# Redesigning a minibinder against a GST C-terminal domain-containing protein

The target is a GST C-terminal domain-containing protein from Pseudictyota dubia.

Target sequence: MQRYAAKKAGFYPTDDIDALVCDECCDTLEEFLLKFPFAAKDEEEKKAKRAEFVKGPMTEISKFIEQKIQDAGGKGFVASGPSVADIMLMVNVKSVESGFMDYINTDFYTNYPGITAVTTAMKEHPKVKAYYDSLN

Starting binder: SEKEEKKKKRKKKKKIVRELVSEIASILSSNEIPSSERRSIKALISIAQAVLDSDDDDDDDIEEDDDLELLFFILLRIRNLLKAIVAPKNQ

Structure prediction before any mutation:
């Protein structure tokens, strides 16, 4: 479903290697959601679970994605051009930076220059920027 | 006071989620989306509305924010994917 829509919108790579990287990154970013500790019995447990998530899965996912961006040349896209993986990455970053997720430090991604570059590039992308500008 | 602060925070989070739902609904009404995606997103909107409505009348202090955080993440993802699909000009 996401891949079909991305193909129609021009957000899916045509090169087979780039498509493999895009798909792999999408799966890894989905892992963020699957492993995120949404449920807790109280605020103390919530804080502890979120701290463990940040040190473990969140860091592992971020290092993996950062490495893929660096392997692609570090030009602000996951797989050599804007794709659905870059949109999903931007959403993950925005959800953290917004402060909506309790006990997750909003400055976490400042340690990942490739991820920061992708997020910046996606905000400046003509399709994405035009939409955000129309909301204001 | 801690109780009131937590309730105020949840109310603010609900407002943000309501705005996302409204924005997604507006995109659906103004654009042609494949019918299978339209049905899936409408089902999610219905679930989101149920969560937003059921918690407004409760004085239950045991209420968790996990339902709103999950909804926020999913709705934010859908909103941004829809924006990419309906944006003009990527030939």
């Amino acid at each position: 479903m996401q891949r079909y829509a991305a193909k129609k919108a021009g957000f899916y790579p045509t090169d087979d290697i780039d498509a493999l990287v895009c798909d792999e990154c999408c799966d890894t970013l989905e892992e963020f959601l699957l492993k995120f500790p949404f449920a807790a019995k109280d605020e103390e447990e919530k804080k502890a679970k979120r701290a463990e998530f940040v040190k473990g899965p969140m860091t592992e996912i971020s290092k993996f994605i950062e490495q893929k961006i660096q392997d692609a040349g570090g030009k602000g896209f996951v797989a050599s051009g804007p794709s659905v993986a870059d949109i999903m990455l931007m959403v993950n970053v925005k959800s953290v930076e917004s402060g909506f997720m309790d006990y997750i430090n909003t400055d976490f991604y400042t340690n990942y220059p490739g991820i920061t570059a992708v997020t910046t590039a996606m905000k400046e992308h003509p399709k994405v920027k035009a939409y955000y500008d129309s909301l204001n | 006071s801690e109780k009131e602060e937590k309730k105020k925070k949840r109310k603010k989070k609900k407002k943000i989620v309501r705005e996302l739902v409204s924005e997604i609904a507006s995109i659906l009404s103004s654009n042609e989306i494949p019918s299978s995606e339209r049905r899936s997103i409408k089902a999610l909107i219905s679930i989101a509305q149920a969560v937003l409505d059921s918690d407004d009348d409760d004085d239950d202090d045991i209420e968790e924010d996990d339902d709103l955080e999950l909804l926020f993440f999913i709705l934010l993802r859908i909103r941004n994917l829809l924006k990419a699909i309906v944006a003009p000009k990527n030939q």

All structures and changes in binding described here are computed predictions, not laboratory measurements.

## Round 1: R77E

The binder's R77, on helix 3, forms a salt bridge with target E30, and glutamate reverses its charge. Predicted affinity decreases, so the starting design remains the incumbent, the design to beat. The variant cannot be placed reliably on the target, leaving its contacts unknown. One possibility is that the starting interface has too little other support to spare the bridge.

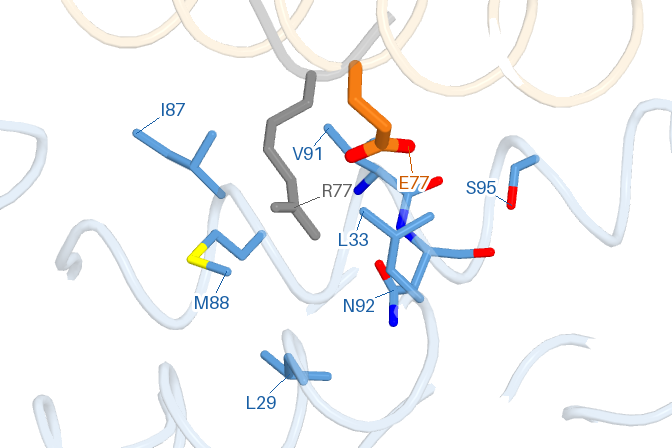
R77E laid onto the starting pose, with the old side chain gray, the new one orange and target residues, including L33, M88 and V91, blue. The close-ups each come from a single predicted structure, whose polar contacts are dashed; the text goes by what most predictions agree on, which may be fewer bonds.

## Round 2: E69D+A87L

On binder helix 3, E69 touches target F38, F100 and M101, pairs with R50 and hydrogen-bonds to the backbone of D102. The binder's loop residue A87 rests against target K127. Together, the replacements decrease predicted affinity. D69 keeps the salt bridge but loses F100 and the backbone bond, while L87 moves to target Y131. Aspartate, one carbon shorter, may lack the necessary reach, though either replacement could be responsible.

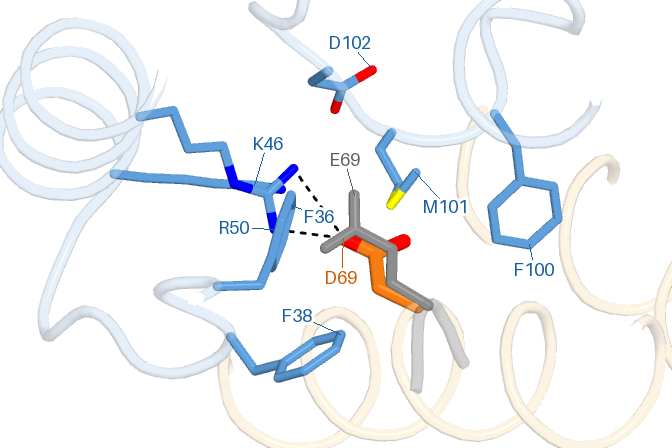
E69D among target F38, R50, F100, M101 and D102.

## Round 3: F72Q

A polar amide replaces the ring of binder F72, which lies against target S95, F100 and M101 from helix 3. Predicted affinity is essentially unchanged, and the incumbent stays. Q72 keeps F100, loses M101 and hydrogen-bonds to S95. The new bond may offset the lost nonpolar contact.

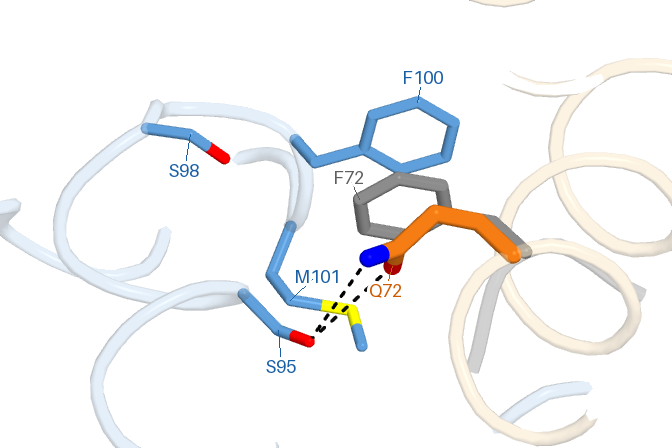
F72Q beside target S95, S98, F100 and M101.

## Round 4: L76E

One turn along, binder L76 sits against target V91 and S95. With glutamate here, predicted affinity decreases. E76 still reaches V91 and gains a hydrogen bond to S95. A charged group must shed water to lie beside a nonpolar side chain, and the bond probably does not repay that cost.

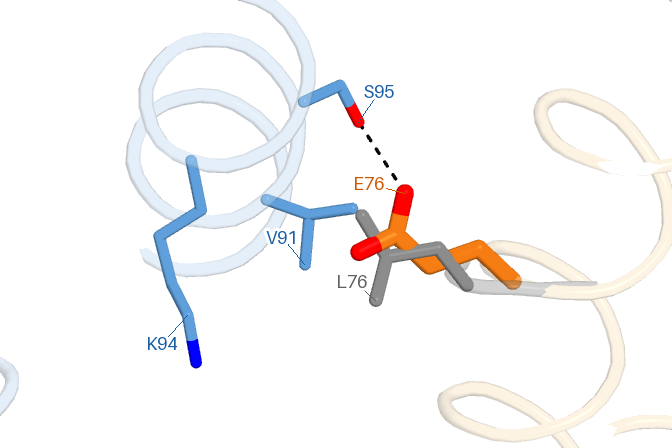
L76E with target V91, K94 and S95.

## Round 5: I62M+K83V

Both positions are on binder helix 3, where I62 has no consistent partner and K83 leans on target Y131. Predicted affinity increases, and this variant becomes the incumbent. M62 likewise finds no lasting contact, V83 keeps Y131, and binder R79 and N80 gain contacts with target Y132 and M90, respectively. Valine may suit the aromatic surface better than flexible, charged lysine, but the two replacements cannot be credited separately.

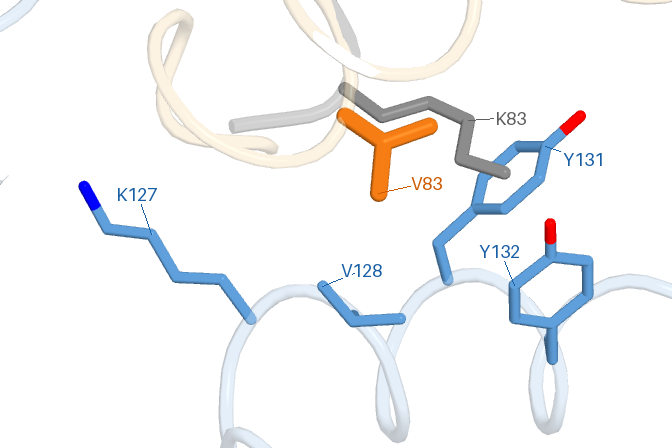
K83V near target K127, V128, Y131 and Y132.

## Round 6: K9L+N80V

The binder's K9, on helix 1, makes a salt bridge with target D102. Its N80, on helix 3, touches target M90 and V91 and hydrogen-bonds to K94. Making both nonpolar decreases predicted affinity. L9 only grazes D102, and V80 adds target I87 but cannot bond to K94. The loss of either polar interaction could outweigh the extra packing.

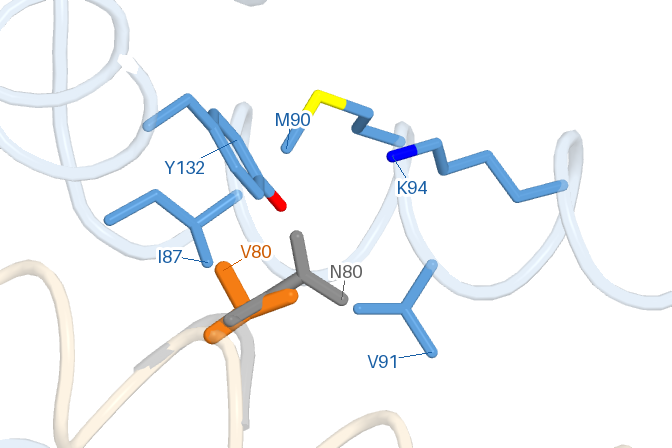
N80V among target I87, M90, V91 and K94.

## Round 7: R79Q

Binder R79, on helix 3, lies against target Y132 and hydrogen-bonds to it, close to the target's positively charged K94. Glutamine increases predicted affinity and is carried forward. Q79 preserves the bond to Y132 without carrying a charge. The likely benefit is relief from repulsion by K94 while a useful polar contact survives.

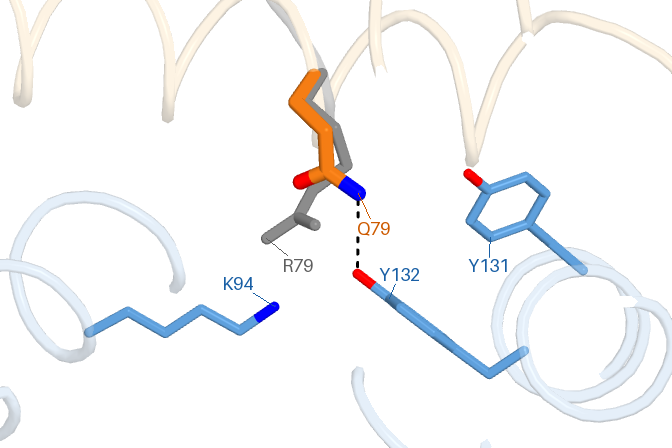
R79Q beside target K94, Y131 and Y132.

## Round 8: K13Q+E37V

From binder helix 1, K13 touches target F100, bonds to its backbone and pairs with D102. On binder helix 2, E37 meets target M1. The result is a decrease in predicted affinity. Q13 retains its interactions with F100 and V37 still meets M1, but the salt bridge is gone. That loss is a plausible cause, although E37V may contribute.

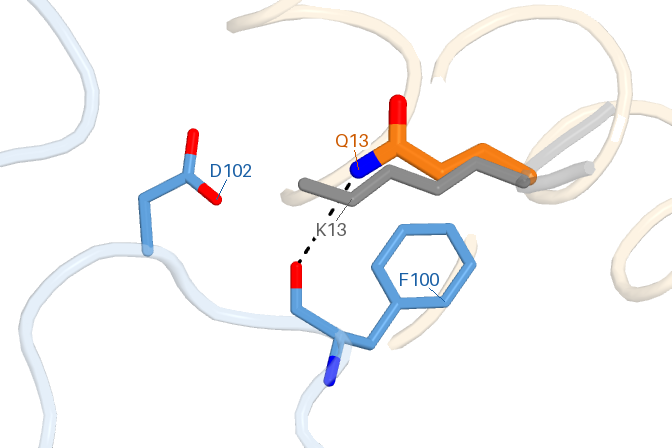
K13Q with target F100 and D102.

## Round 9: K13R+N80D

Arginine replaces binder K13, the partner of target F100 and D102, while aspartate replaces binder N80, which contacts target M90, V91 and K94. Predicted affinity decreases sharply. R13 reproduces lysine's interactions, whereas D80 loses M90 and the bond to K94, lying instead against target M88 and V91. A charge in these nonpolar surroundings is the likelier problem, though neither replacement is tested alone.

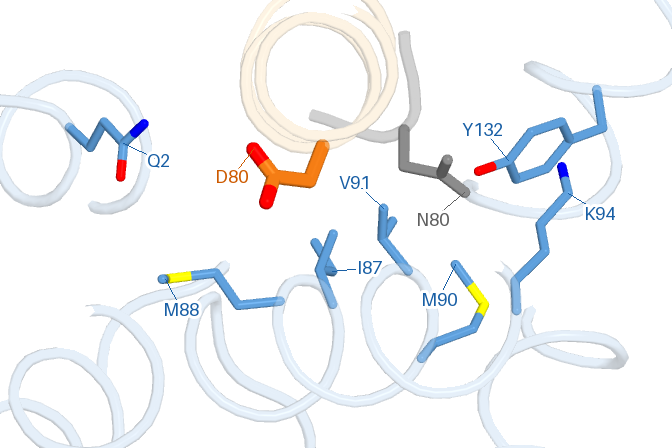
N80D among target M88, M90, V91 and K94.

## Round 10: D66T

Early in binder helix 3, D66 touches the target loop at F38 and A39. Threonine leaves predicted affinity about level and is not kept. T66 stays against F38 and hydrogen-bonds to its backbone, but loses A39, perhaps an even trade.

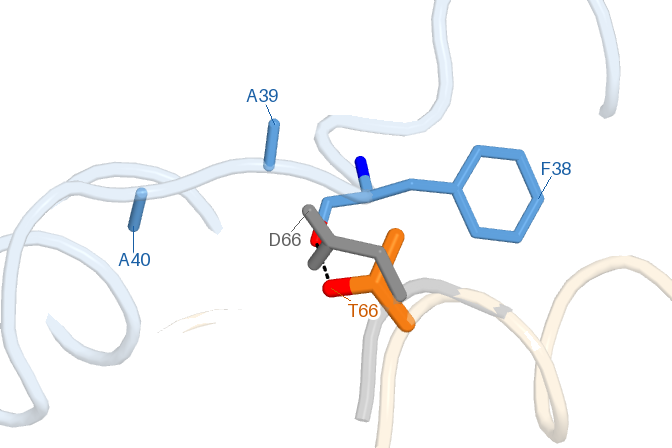
D66T beside target F38, A39 and A40.

## Round 11: A84L

Near the far end of helix 3, the binder's small A84 touches target F11. Predicted affinity decreases with leucine. L84 keeps F11, adds target I87 and V128, and makes a backbone hydrogen bond to K127. Elsewhere, binder N80 loses its bond to target K94, while new salt bridges appear. These mixed changes do not clearly explain the result.

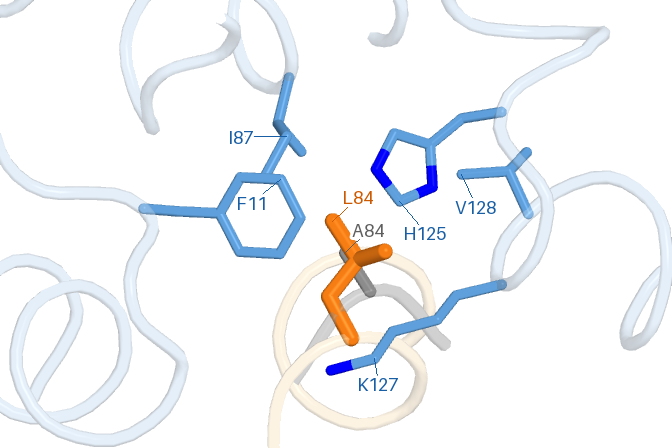
A84L among target F11, I87, K127 and V128.

## Round 12: L70F

Binder L70, on helix 3, rests against target F38. Swapping in phenylalanine makes little difference to predicted affinity, so leucine stays. F70 keeps F38 and also reaches target L33. The site seems to accept either nonpolar side chain without rewarding the larger one.

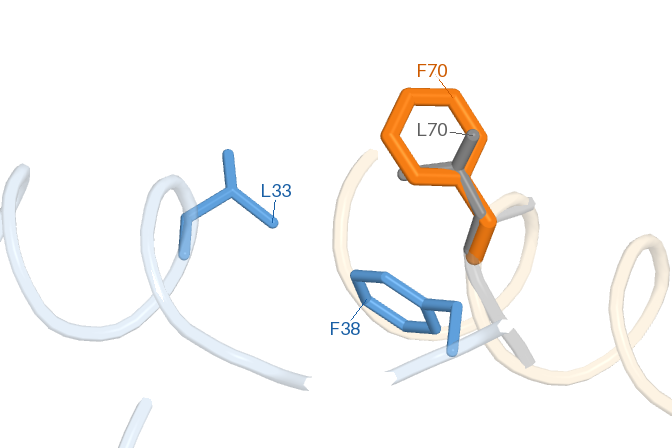
L70F with target L33 and F38.

## Round 13: M62I+L76F

In the incumbent, binder M62 now touches target D42 and K46, while binder L76 lies against target V91, K94 and S95. Restoring isoleucine at the first and placing phenylalanine at the second brings a large decrease in predicted affinity. No dependable binding arrangement emerges, so there are no new contacts to read. The rigid ring may fit poorly against the target helix, but losing methionine could also matter.

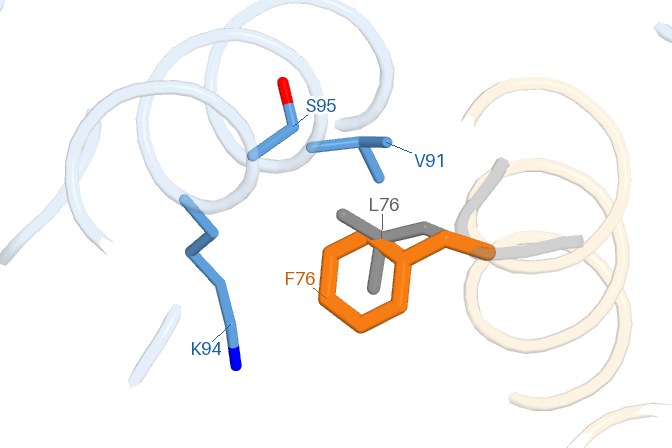
L76F near target V91, K94 and S95.

## Round 14: A84W

Binder A84, still touching target F11, now becomes tryptophan. Predicted affinity increases, giving a new incumbent. W84 contacts target F11, P82, I87, M122, H125, K127 and V128, with a backbone hydrogen bond to K127. Its broad ring appears to fill a largely nonpolar pocket, reaching P82, M122 and H125 where leucine does not. A loss with a medium-sized side chain therefore need not rule out a larger one.

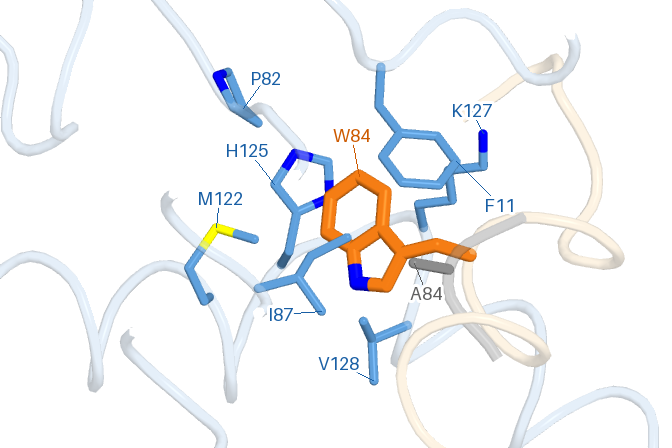
A84W among target F11, P82, I87, M122, H125, K127 and V128.

## Round 15: S35P

S35, at the beginning of binder helix 2, makes no regular contact with the target. With proline, predicted affinity holds steady, and the incumbent is retained. P35 also has no lasting partner. Proline is probably tolerated because a helix's first turn does not need the backbone hydrogen that it lacks.

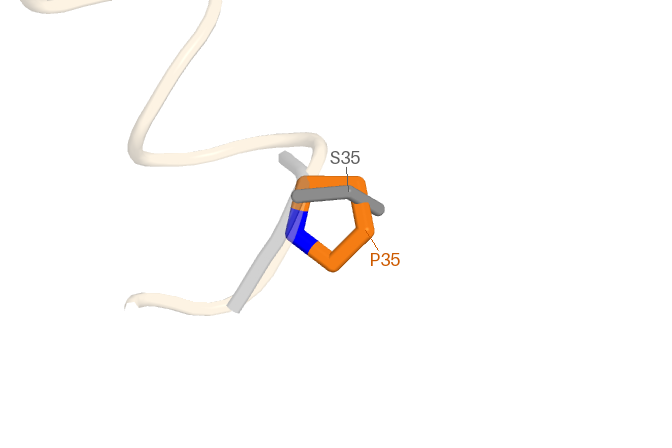
S35P, with no target residue near enough to be drawn.

## Round 16: S40E

Further along helix 2, binder S40 just brushes target M1. Glutamate has no appreciable effect on predicted affinity and is not adopted. E40 remains at the fringe of M1, where its charge presumably stays in water.

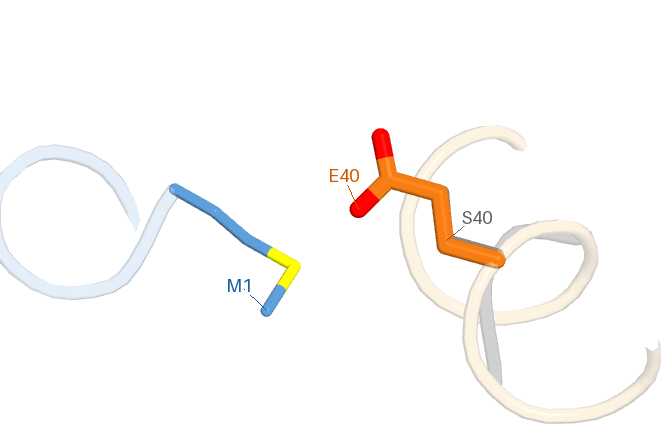
S40E near target M1.

## Round 17: R77E

The charge reversal returns in the current incumbent, whose R77 touches target Q2 and V91 and pairs with E30. Predicted affinity stays about the same, and arginine remains. E77 loses the salt bridge but keeps V91 and hydrogen-bonds to Q2. The replacements accepted since round 1 may have made the interface less dependent on that bridge: the same change can fare differently in different backgrounds.

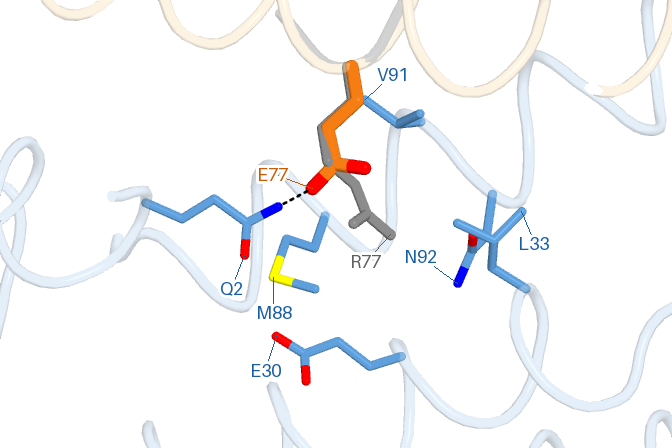
R77E among target Q2, E30, M88 and V91.

## Round 18: D66A+I85V

Toward opposite ends of binder helix 3, D66 touches target F38 and I85 touches target A9 and F11. Shrinking both increases predicted affinity, and the pair joins the incumbent. A66 keeps F38, V85 shifts to target A5, and binder P34 and L82 gain target Y4 and M1, respectively. Removing a charge beside an aromatic ring may help, as may alanine's preference for helices or a better fit around valine. This round cannot distinguish among them.

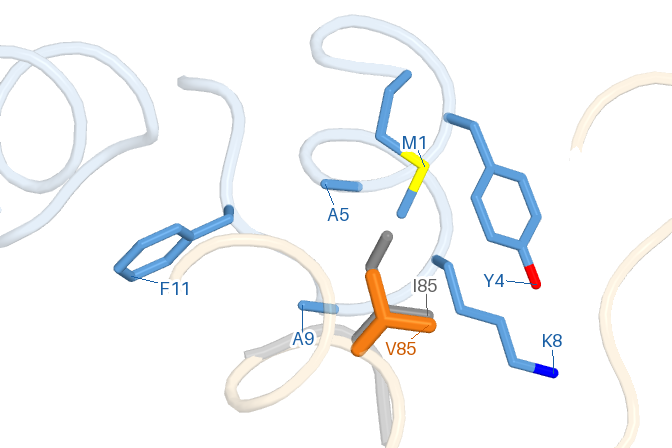
I85V near target M1, Y4, A5, A9 and F11.

## Round 19: L81Y

Binder L81, on helix 3, contacts target Q2, A5 and I87. Predicted affinity scarcely moves with tyrosine, and the incumbent stands. Y81 keeps only A5, and other binder contacts with target M1 and Y4 disappear. The contacts do not explain why this costs so little.

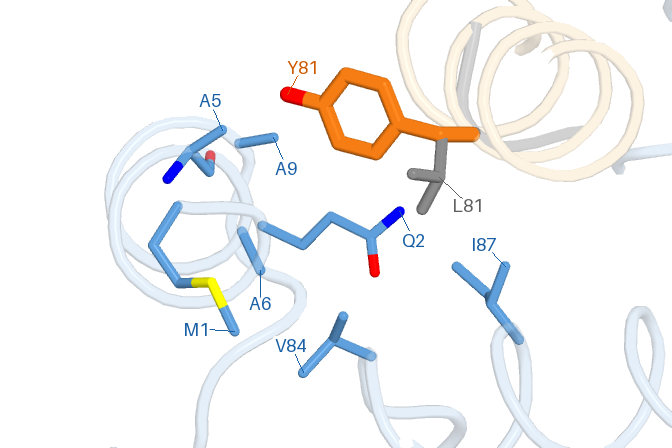
L81Y among target M1, Q2, A5 and I87.

## The resulting design

The best design is the incumbent from round 18, which carries I62M+D66A+R79Q+K83V+A84W+I85V. Its predicted affinity is far higher than that of the starting binder, and its interface is modelled with confidence.

Final binder: SEKEEKKKKRKKKKKIVRELVSEIASILSSNEIPSSERRSIKALISIAQAVLDSDDDDDDDMEEDADLELLFFILLRIQNLLVWVVAPKNQ

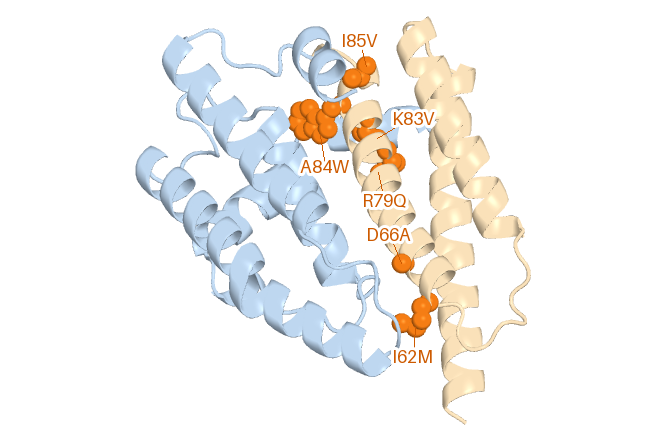
The whole final complex, with the target pale blue, the binder pale orange and side chains that differ from the start as orange spheres.

## What this target wants from a binder

The predictions favor an interface carried by binder helix 3, with nonpolar side chains matched in shape to their sites. Two preferences rest on single replacements: tryptophan at 84, in the pocket around target F11, I87 and M122, and neutral glutamine at 79, which bonds to target Y132 without repelling K94. Methionine at binder position 62 with valine at 83, and alanine at 66 with valine at 85, are favored as pairs.

They also favor keeping binder L76 against target V91. On the less direct evidence of paired replacements, binder position 80 suits a neutral amide that bonds to target K94, and position 69 suits a glutamate long enough to span target R50 and the D102 backbone. From helix 1, binder K9 and K13 supply positive charge beside target D102.

The changes to avoid, by these predictions, are glutamate at binder position 76 and leucine at 84, and probably also a ring at 76 or an acid at 80. Arginine is the safer choice at 77, although the later design tolerates glutamate. Binder positions 35, 40, 70, 72 and 81 accept the replacements tried with little change in predicted affinity.